Shaping a minibinder around the tryptophan loops of flavodoxin

A tryptophan in a surface loop is the landmark of this site on flavodoxin, a small electron-transfer protein. Nearby lie a loop with two more tryptophans and a tyrosine, a glycine-rich loop, and a turn lined with serines and threonines.

The target sequence: MNKPLVAYFSASGTTAKAAAVLAQATKADIYEIVPETPYTPADLDWTDRSSRTTKEKNDPSFRPAIGSKSLDVSPYDTIYLGFPIWWYTAPSIIKTFLESHDFSGKTIVLFATSGGSGLGSTAKDLQPSCPGATIKSGKLLNGRQTVESATKWLNSFK

The starting 92-residue minibinder: SKALLRFLKAVYKYMKKLIDKREKDGKLSEKEFKEIYREVRRKFRDRLESLSKKEGEAMAKFFLEKLKGLSKANSKAAKYVMGEIRLGESDD

The two are predicted to dock like this:
């Protein structure tokens, strides 16, 4: 049970690229968190009060549905959980994922991509969705990642 | 806070300078939107990455008001840049 899981949500594919490299570097299984309803450009219009992104941001109880296949997390002690940073935190679908499984006793290491935002207090924001898990803030993996760069980070992270 | 407002004004001023340098006849291309975005992100990288969620909300409010005072072309560029910071993924 030492094989890790890399679980990720990606809107435009950039987080998916980072996740693939990290999975290769850790020899992890990989799982894509796919929204049941894909996000469109109009859904991501931050200036529109009625856009999907604005409504989801303003409703802390909102849980977008996952359309990907069911996952059994019981074999994994360590989960690398990846996403684009939206509104300086994790997208709400990450809470859907966390709340759909029992992560008690497990370690969750966050990674993210962004257009300029950082991870900030995201680990604190996600903790209520995974009681009994240890969440670590991990790393912002912006820019080109390689197996070498990911391995260097993992070695320094401990 | 006063320090946050000073930072937001600095970002706006720098972005506006980049827009004004590139705008021709009230137009900017999508390539120019991306160039402006990359320059703004590069210049303010550390502070942008350190913003809290609450500070990010203040930034959104500040720029929504600034967009109202811009020409249509400048507003589209500013909307693009701030949208990438808030909702974008890293550029490969």
């Amino acid at each position: 049970m030492n094989k890790p899981l890399v679980a990720y949500f990606s809107a435009s594919g950039t987080t998916a690229k980072a996740a693939a490299v990290l999975a290769q570097a850790t020899k992890a299984d990989i799982y894509e968190i796919v929204p049941e309803t894909p996000y469109t450009p109009a859904d991501l219009d931050w200036t529109d009060r009625s856009s999907r992104t604005t409504k989801e941001k303003n409703d802390p109880s909102f849980r977008p549905a996952i359309g990907s296949k069911s996952l059994d997390v019981s074999p994994y002690d360590t989960i690398y959980l990846g996403f684009p940073i939206w509104w300086y935190t994790a997208p709400s679908i990450i809470k859907t994922f966390l709340e759909s499984h029992d992560f008690s006793g497990k370690t969750i290491v966050l990674f993210a991509t962004s257009g300029g935002s950082g991870l900030g207090s995201t680990a604190k924001d996600l903790q209520p969705s995974c009681p009994g898990a240890t969440i670590k803030s991990g790393k912002l993996l912006n820019g080109r990642q390689t197996v070498e760069s990911a391995t260097k980070w993992l070695n320094s992270f401990k | 806070s006063k320090a946050l407002l000073r930072f937001l004004k600095a970002v706006y001023k720098y972005m506006k300078k980049l827009i004004d340098k590139r705008e021709k006849d009230g137009k900017l291309s999508e390539k120019e939107f991306k160039e402006i975005y990359r320059e703004v992100r590069r210049k303010f990288r550390d502070r942008l990455e350190s913003l809290s969620k609450k500070e990010g909300e203040a930034m959104a409010k500040f720029f929504l008001e600034k967009l109202k005072g811009l020409s249509k072309a400048n507003s589209k560029a500013a909307k693009y840049v701030m949208g990438e910071i808030r909702l974008g993924e890293s550029d490969d």

All structures and binding effects here came from a prediction model, so they are plausible guesses rather than measurements.

The binder initially met the site with its second, third and fourth helices and adjoining loops. In each trial, a script made two replacements in the incumbent, the best binder so far.

Trial 1. Glu49Gly and Gly88Ser changed two binder residues that made backbone hydrogen bonds to the target's glycine-rich loop. Glu49, in helix 2, bonded to Gly116 and Gly118 and rested on Leu140, while Gly88, in the tail, bonded to Gly115. The predicted effect was strongly negative, and no reliable binding arrangement emerged. Removing a side chain loosens a backbone and adding one restricts it, so either replacement may have upset this pairing.

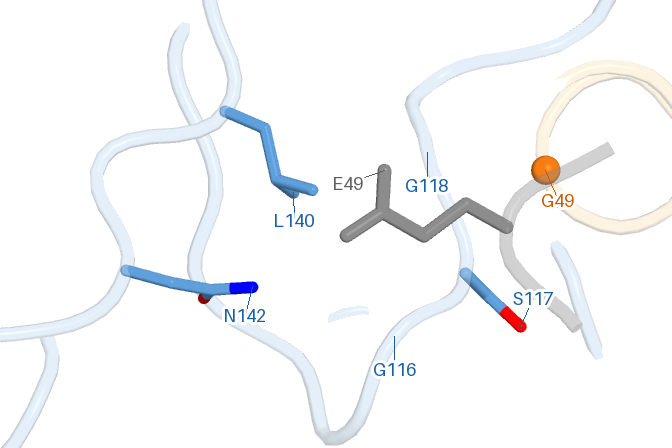
Glu49Gly near target Gly116, Gly118 and Leu140, with the old side chain gray, the new one orange and target residues blue. Each close-up shows one of several predicted models, with close polar atoms joined by dashes; only those that persist from model to model count as bonds in the text.

Trial 2. Tyr37Leu in helix 2 came with Ile85His in helix 4. Binder Tyr37 had hydrogen-bonded to the target's Gly115 backbone, and binder Ile85 had touched Gly116 and bonded through its backbone to Ser117. Predicted affinity decreased sharply, leaving no trustworthy pose. Leucine lacks tyrosine's hydroxyl and histidine is more polar than isoleucine, so both were plausible causes.

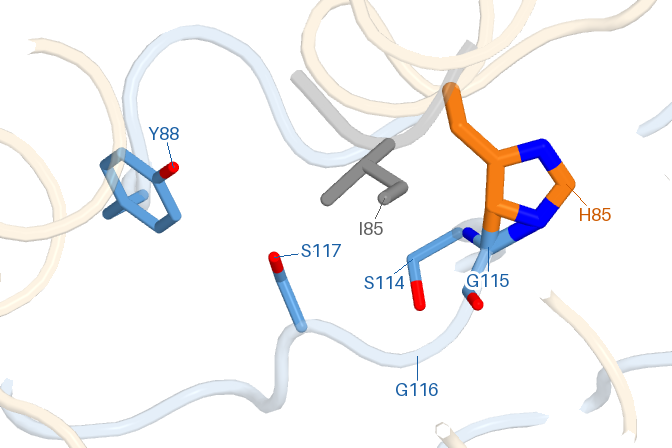
Ile85His beside target Tyr88 and Gly115 to Ser117.

Trial 3. Ala60Val enlarged a helix 3 residue that grazed the target's Trp46 and Trp87, while Ile85Glu put a charge against the target's Gly116. Predicted binding was greatly reduced, and the model could not place the binder with confidence. Partly burying a carboxylate may have been costly, although the valine's role was not separated out.

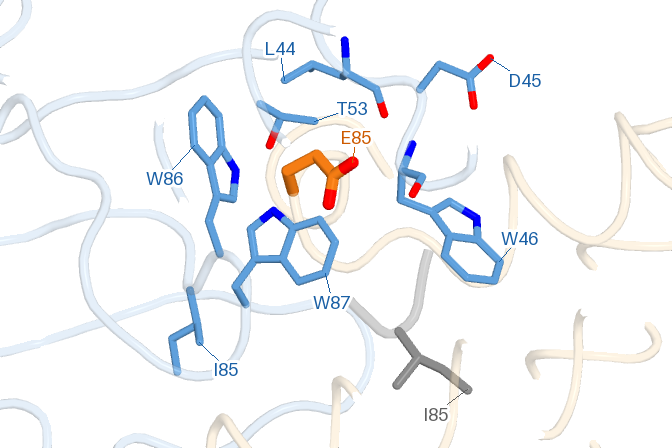
Ile85Glu, with the variant laid onto the earlier pose, near target Trp46, Trp86 and Trp87.

Trial 4. Ala60Ile revisited that lightly touching position, and Leu87Val shortened a helix 4 residue nestled among the target's Leu44, Trp46 and Trp86. The pair was expected to reduce affinity substantially. Ile60 pressed against target Trp46 and Trp87, while Val87 kept Trp86 and met Trp87 but no longer reached Leu44 or Trp46. Valine may have underfilled the pocket, or isoleucine may have crowded the rings.

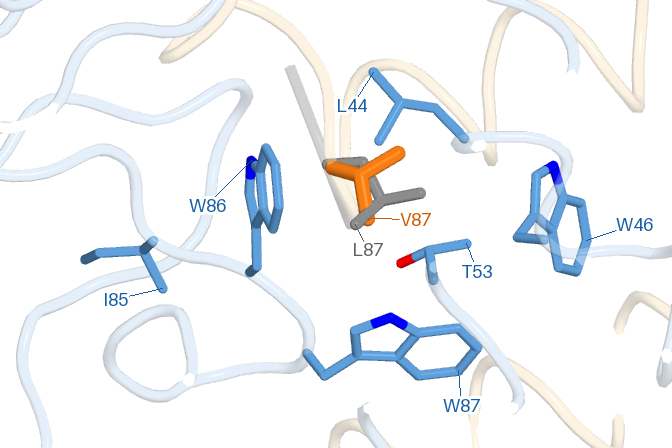
Leu87Val among target Leu44, Trp46, Trp86 and Trp87.

Trial 5. Leu8Pro altered a helix 1 residue with no lasting target contact. Arg86His altered a helix 4 residue that lay on the target's Trp46 and Trp87 and paired with the Trp87 backbone. The predicted effect was positive, and both replacements entered the incumbent. His86 preserved those contacts and added packing and a hydrogen bond with target Tyr88. Binder Ala60 and Ile85 settled against target Trp87 and Tyr88 respectively, though Ile85 lost its bond to Ser117. A compact polar ring probably suited this aromatic cluster, but the proline may have contributed indirectly.

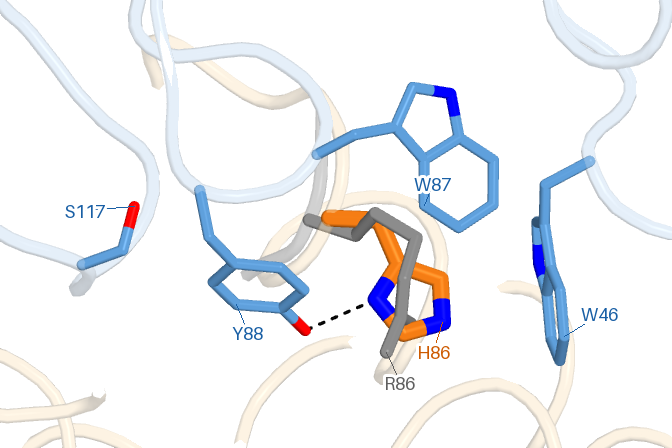
Arg86His alongside target Trp46, Trp87 and Tyr88.

Trial 6. Met59Arg, at a helix 3 position now only brushing the target's Tyr88, was combined with Glu89Leu in the tail. Glu89 had hydrogen-bonded to the target's Ser12 and Thr15 and to the backbone of that turn. Predicted affinity fell steeply, with no dependable pose. Leucine cannot accept side-chain hydrogen bonds, but the new arginine could also have been responsible.

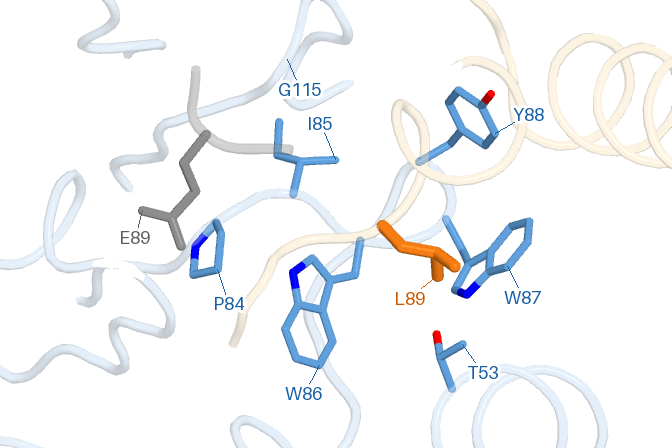
Glu89Leu, with the variant laid onto the earlier pose, near target Pro84, Trp86 and Gly115.

Trial 7. His86Arg restored the original residue beside the target's Trp46, Trp87 and Tyr88, and Glu89His replaced the carboxylate in the target's polar turn. The predicted effect was severely negative, and no convincing complex formed. The starting design had bound with Arg86 in the model, so suspicion fell more on His89, perhaps an awkward shape for the turn.

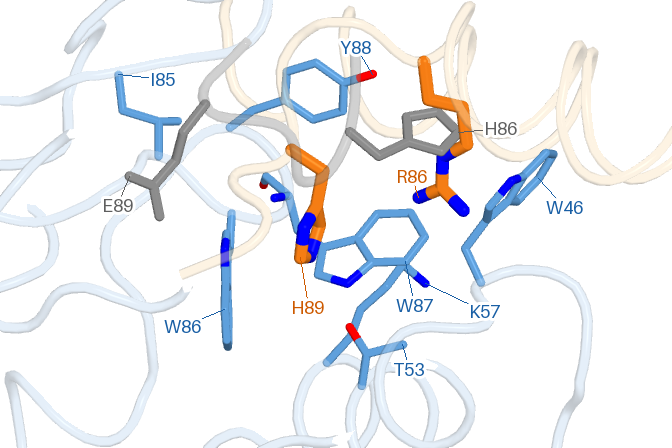
Glu89His and His86Arg, with the variant laid onto the earlier pose, near target Trp46, Trp86, Trp87 and Tyr88.

Trial 8. Glu57Tyr in helix 3 and Gly83Pro in helix 4 changed residues that skimmed the target's Tyr88 and Trp46, respectively. Predicted binding was much reduced. Tyr57 lay against target Lys57, Trp87 and Tyr88, while Pro83 made no persistent contact. Despite some new polar bonds elsewhere, binder Leu87 left target Trp87 and binder Gly88 lost its bond to Gly115. Proline may have distorted the helix leading into those residues.

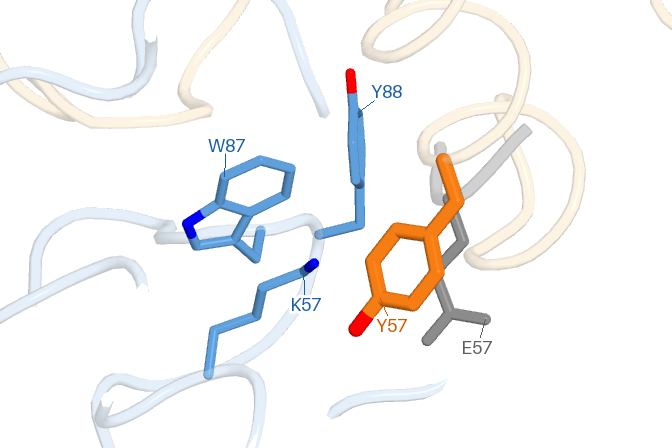
Glu57Tyr next to target Lys57, Trp87 and Tyr88.

Trial 9. Glu57Asn and Leu67Val both fell in helix 3, where Glu57 grazed the target's Tyr88 and Leu67 leaned on Trp46. Predicted binding was essentially unchanged, and the incumbent stayed. Asn57 remained peripheral and Val67 still reached the tryptophan, suggesting that a smaller hydrophobic group sufficed there.

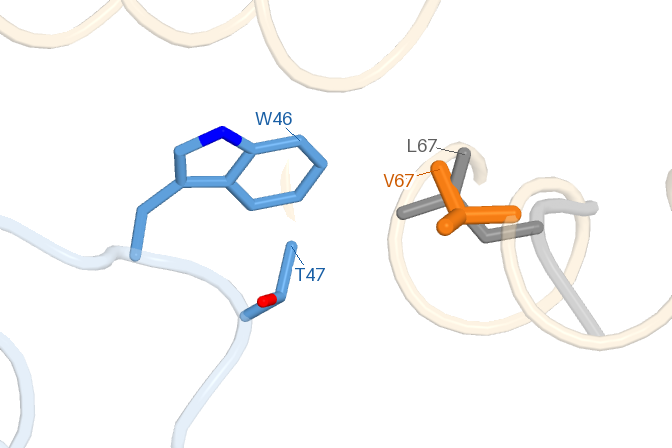
Leu67Val by target Trp46 and Thr47.

Trial 10. Gly83Val and Gly88His gave side chains to two binder glycines, the first just touching the target's Trp46 and the second bonded to Gly115. Predicted affinity decreased greatly. Val83 contacted Trp46, but binder Leu67 and the Lys79 backbone lost their hold on that residue. His88 no longer bonded to Gly115 and only brushed target Ile85 and Ser114. Extra bulk at either position probably forced the binder to shift.

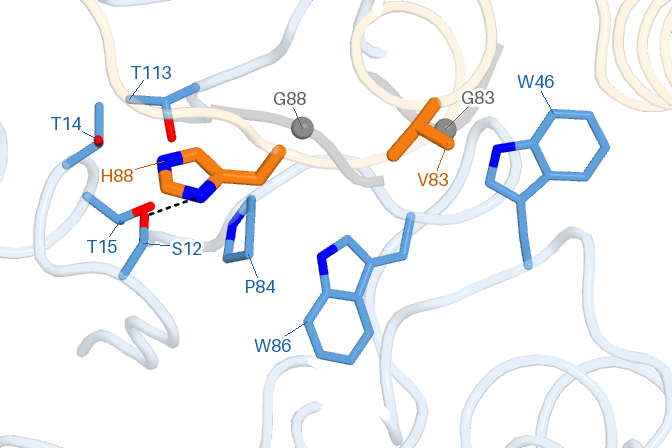
Gly88His and Gly83Val with target Thr14, Trp46, Pro84 and Trp86.

Trial 11. Arg41Tyr changed a helix 2 residue resting on the target's Gly116, and Leu64Met changed a helix 3 residue covering Trp46 and Thr47. Together they were expected to reduce affinity. Both new side chains kept those partners, although binder Leu87 lost its backbone bond to target Trp86. The contacts gave no clear explanation.

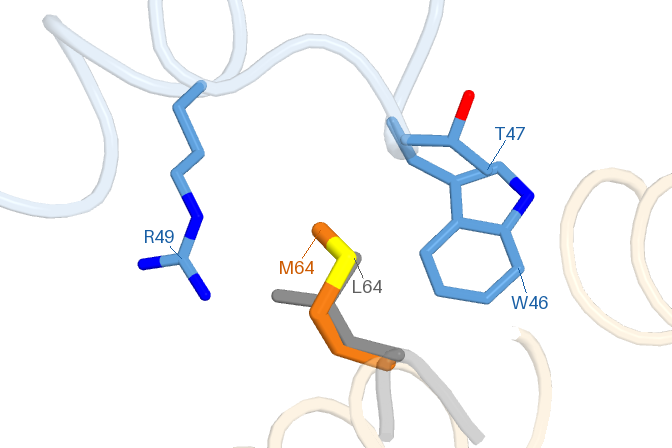
Leu64Met near target Trp46, Thr47 and Arg49.

Trial 12. Leu67Met and Ile85Leu exchanged hydrophobic side chains that lay on the target's Trp46 and Tyr88, respectively. The predicted effect was roughly neutral, so neither was retained. Met67 stayed on Trp46, while Leu85 made only glancing contact with target Tyr88, Gly115 and Ser117. Position 85 seemed to accept another nonpolar residue, whereas histidine and glutamate had appeared only in far poorer pairs.

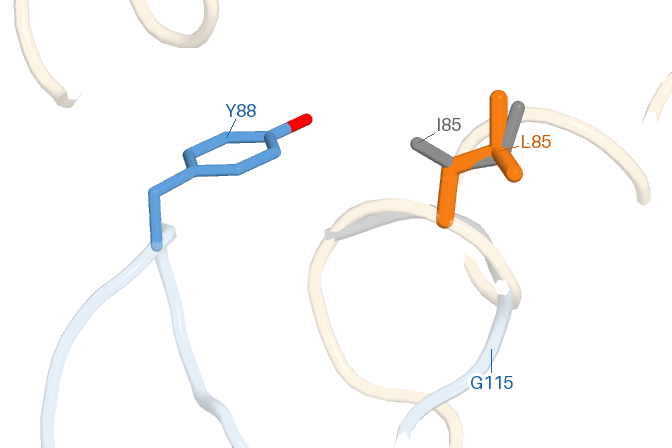
Ile85Leu beside target Tyr88 and Gly115.

Trial 13. Ala60Val, now at a position resting on the target's Trp87, was paired with Glu89Val, which removed the carboxylate from the target's polar turn. Predicted affinity held about level, and the incumbent remained. Val60 reached both target Trp46 and Trp87, while Val89 gave up the hydrogen bonds and merely grazed Ser12. Added packing may have offset that loss, or the network mattered less than it appeared to. Either way, Glu89 was not indispensable.

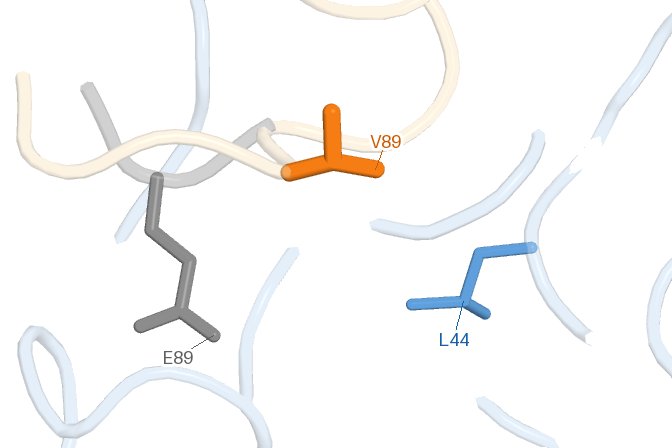
Glu89Val near target Leu44, with the old binder laid onto the new pose.

Trial 14. Asp25Asn and Glu84Gln each turned an acid into an amide. Asp25 sat in a binder loop with no sustained target contact, and Glu84, in helix 4, lightly touched the target's Gly115. Predicted binding was improved, making this the new incumbent. Neither amide gained a contact, but binder Glu89 added a hydrogen bond to target Ser10 and packed against Ser10 and Ala11, while binder Arg41 left Gly116. Less negative charge nearby may have helped Glu89 settle, though the contacts did not establish a cause.

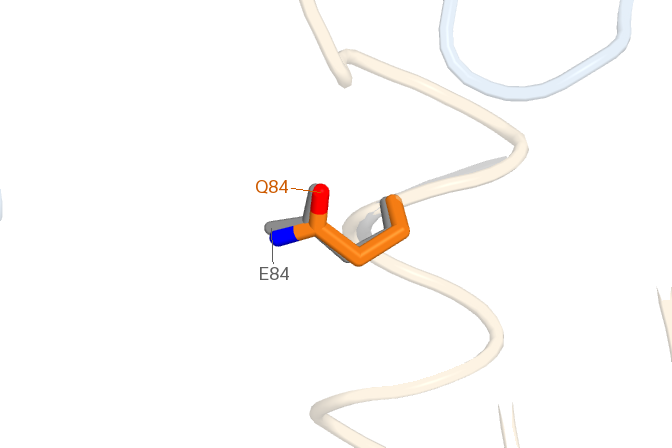
Glu84Gln, with no target residue close enough to be drawn.

Trial 15. Leu64Val shortened the side chain over the target's Trp46 and Thr47, and Glu89Gln neutralized the residue bonded to the target's Ser10, Ser12 and Thr15. The predicted effect was negative. Val64 kept only Trp46, Gln89 just skimmed target Ser12 and Gly115, and binder Gly88 and Asp91 lost their backbone bonds to Gly115 and Ser114. An amide apparently could not hold the tail as the carboxylate had, though the shorter valine may have shared the cost.

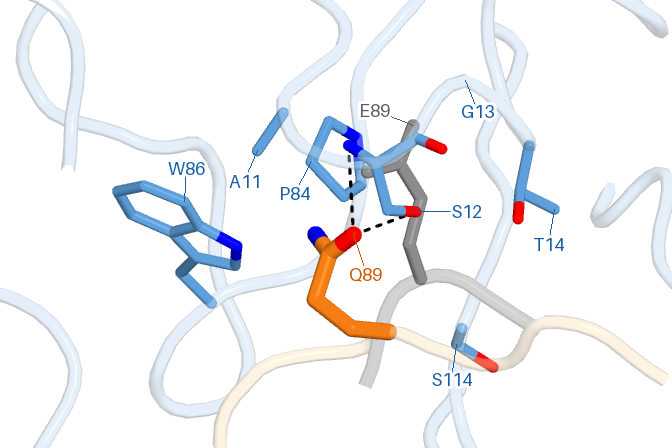
Glu89Gln by target Ala11, Ser12, Thr14 and Ser114.

Trial 16. Gly56Ala added a methyl group where helix 3 brushed the target's Tyr88, and Leu64Met again changed the residue on Trp46 and Thr47. Predicted affinity decreased. Ala56 packed against Tyr88, but Met64 lost Thr47, and binder Glu49 lost its backbone bonds to target Gly116 and Gly118. Either replacement might have nudged the helices out of position.

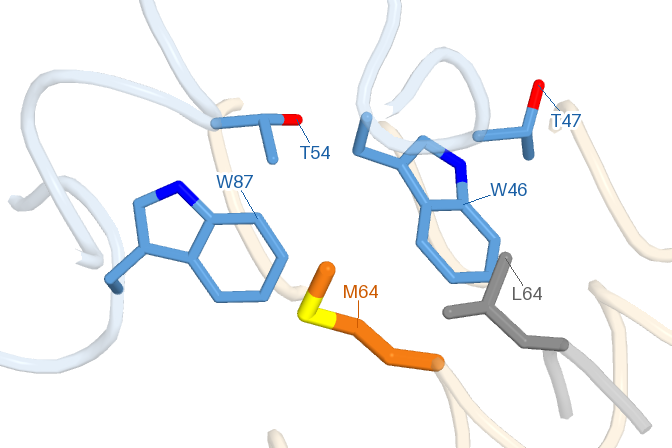
Leu64Met with target Trp46, Thr47 and Trp87.

Trial 17. Leu64Val, over the target's Trp46 and Thr47, was combined with Glu89Leu in the target's polar turn. Predicted binding was reduced. Val64 again lost Thr47, Leu89 moved out to target Leu44, and binder Gly88 lost its bond to Gly115. The leucine probably sought nonpolar company, although its effect could not be separated from the valine's.

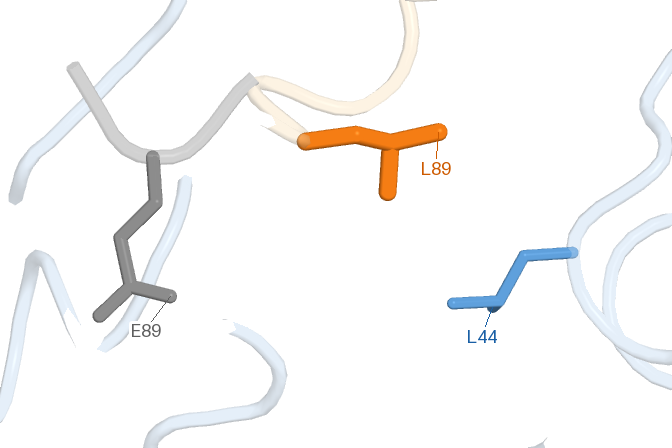
Glu89Leu near target Leu44, with the old binder laid onto the new pose.

The best design was the incumbent from trial 14, carrying Leu8Pro, Asp25Asn, Glu84Gln and Arg86His. Its interface was confidently modelled, and its predicted binding was far better than at the start.

The final sequence: SKALLRFPKAVYKYMKKLIDKREKNGKLSEKEFKEIYREVRRKFRDRLESLSKKEGEAMAKFFLEKLKGLSKANSKAAKYVMGQIHLGESDD

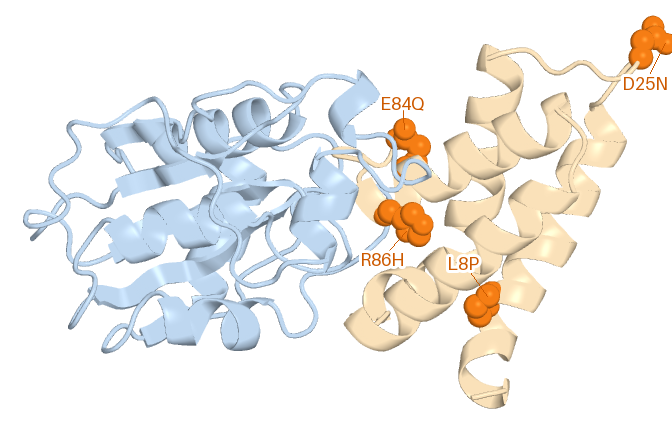
The final complex, with the target pale blue, the binder pale orange and side chains that differ from the start as orange spheres.

The predictions favored a binder that covered the target's aromatic loops with closely fitted side chains. Binder Leu64, Leu67 and Met82 surrounded target Trp46, with Lys79 forming a salt bridge to the neighboring Asp45. Position 67 tolerated valine or methionine, but every pair replacing Leu64 fared worse. Binder Leu87 filled the space by target Leu44, Trp86 and Trp87, His86 offered a hydrogen-bonding ring to Tyr88, and positions 60 and 85 suited small and medium nonpolar residues, respectively.

The polar half of the site appeared to favor backbone pairing, supplied by binder Glu49, Gly88 and Asp91 along target Ser114 to Gly118, with help from the Tyr37 side chain. Glutamate at binder position 89 best satisfied the target's serine and threonine turn, although one valine variant matched the incumbent of its time, and neutral Gln84 accompanied a gain. Because all replacements came in pairs, individual credit remained uncertain. The predictions nonetheless argued against replacing the binder's glycines at 83 and 88, putting polar groups at 85, or adding bulk that gains a local contact while breaking backbone bonds elsewhere.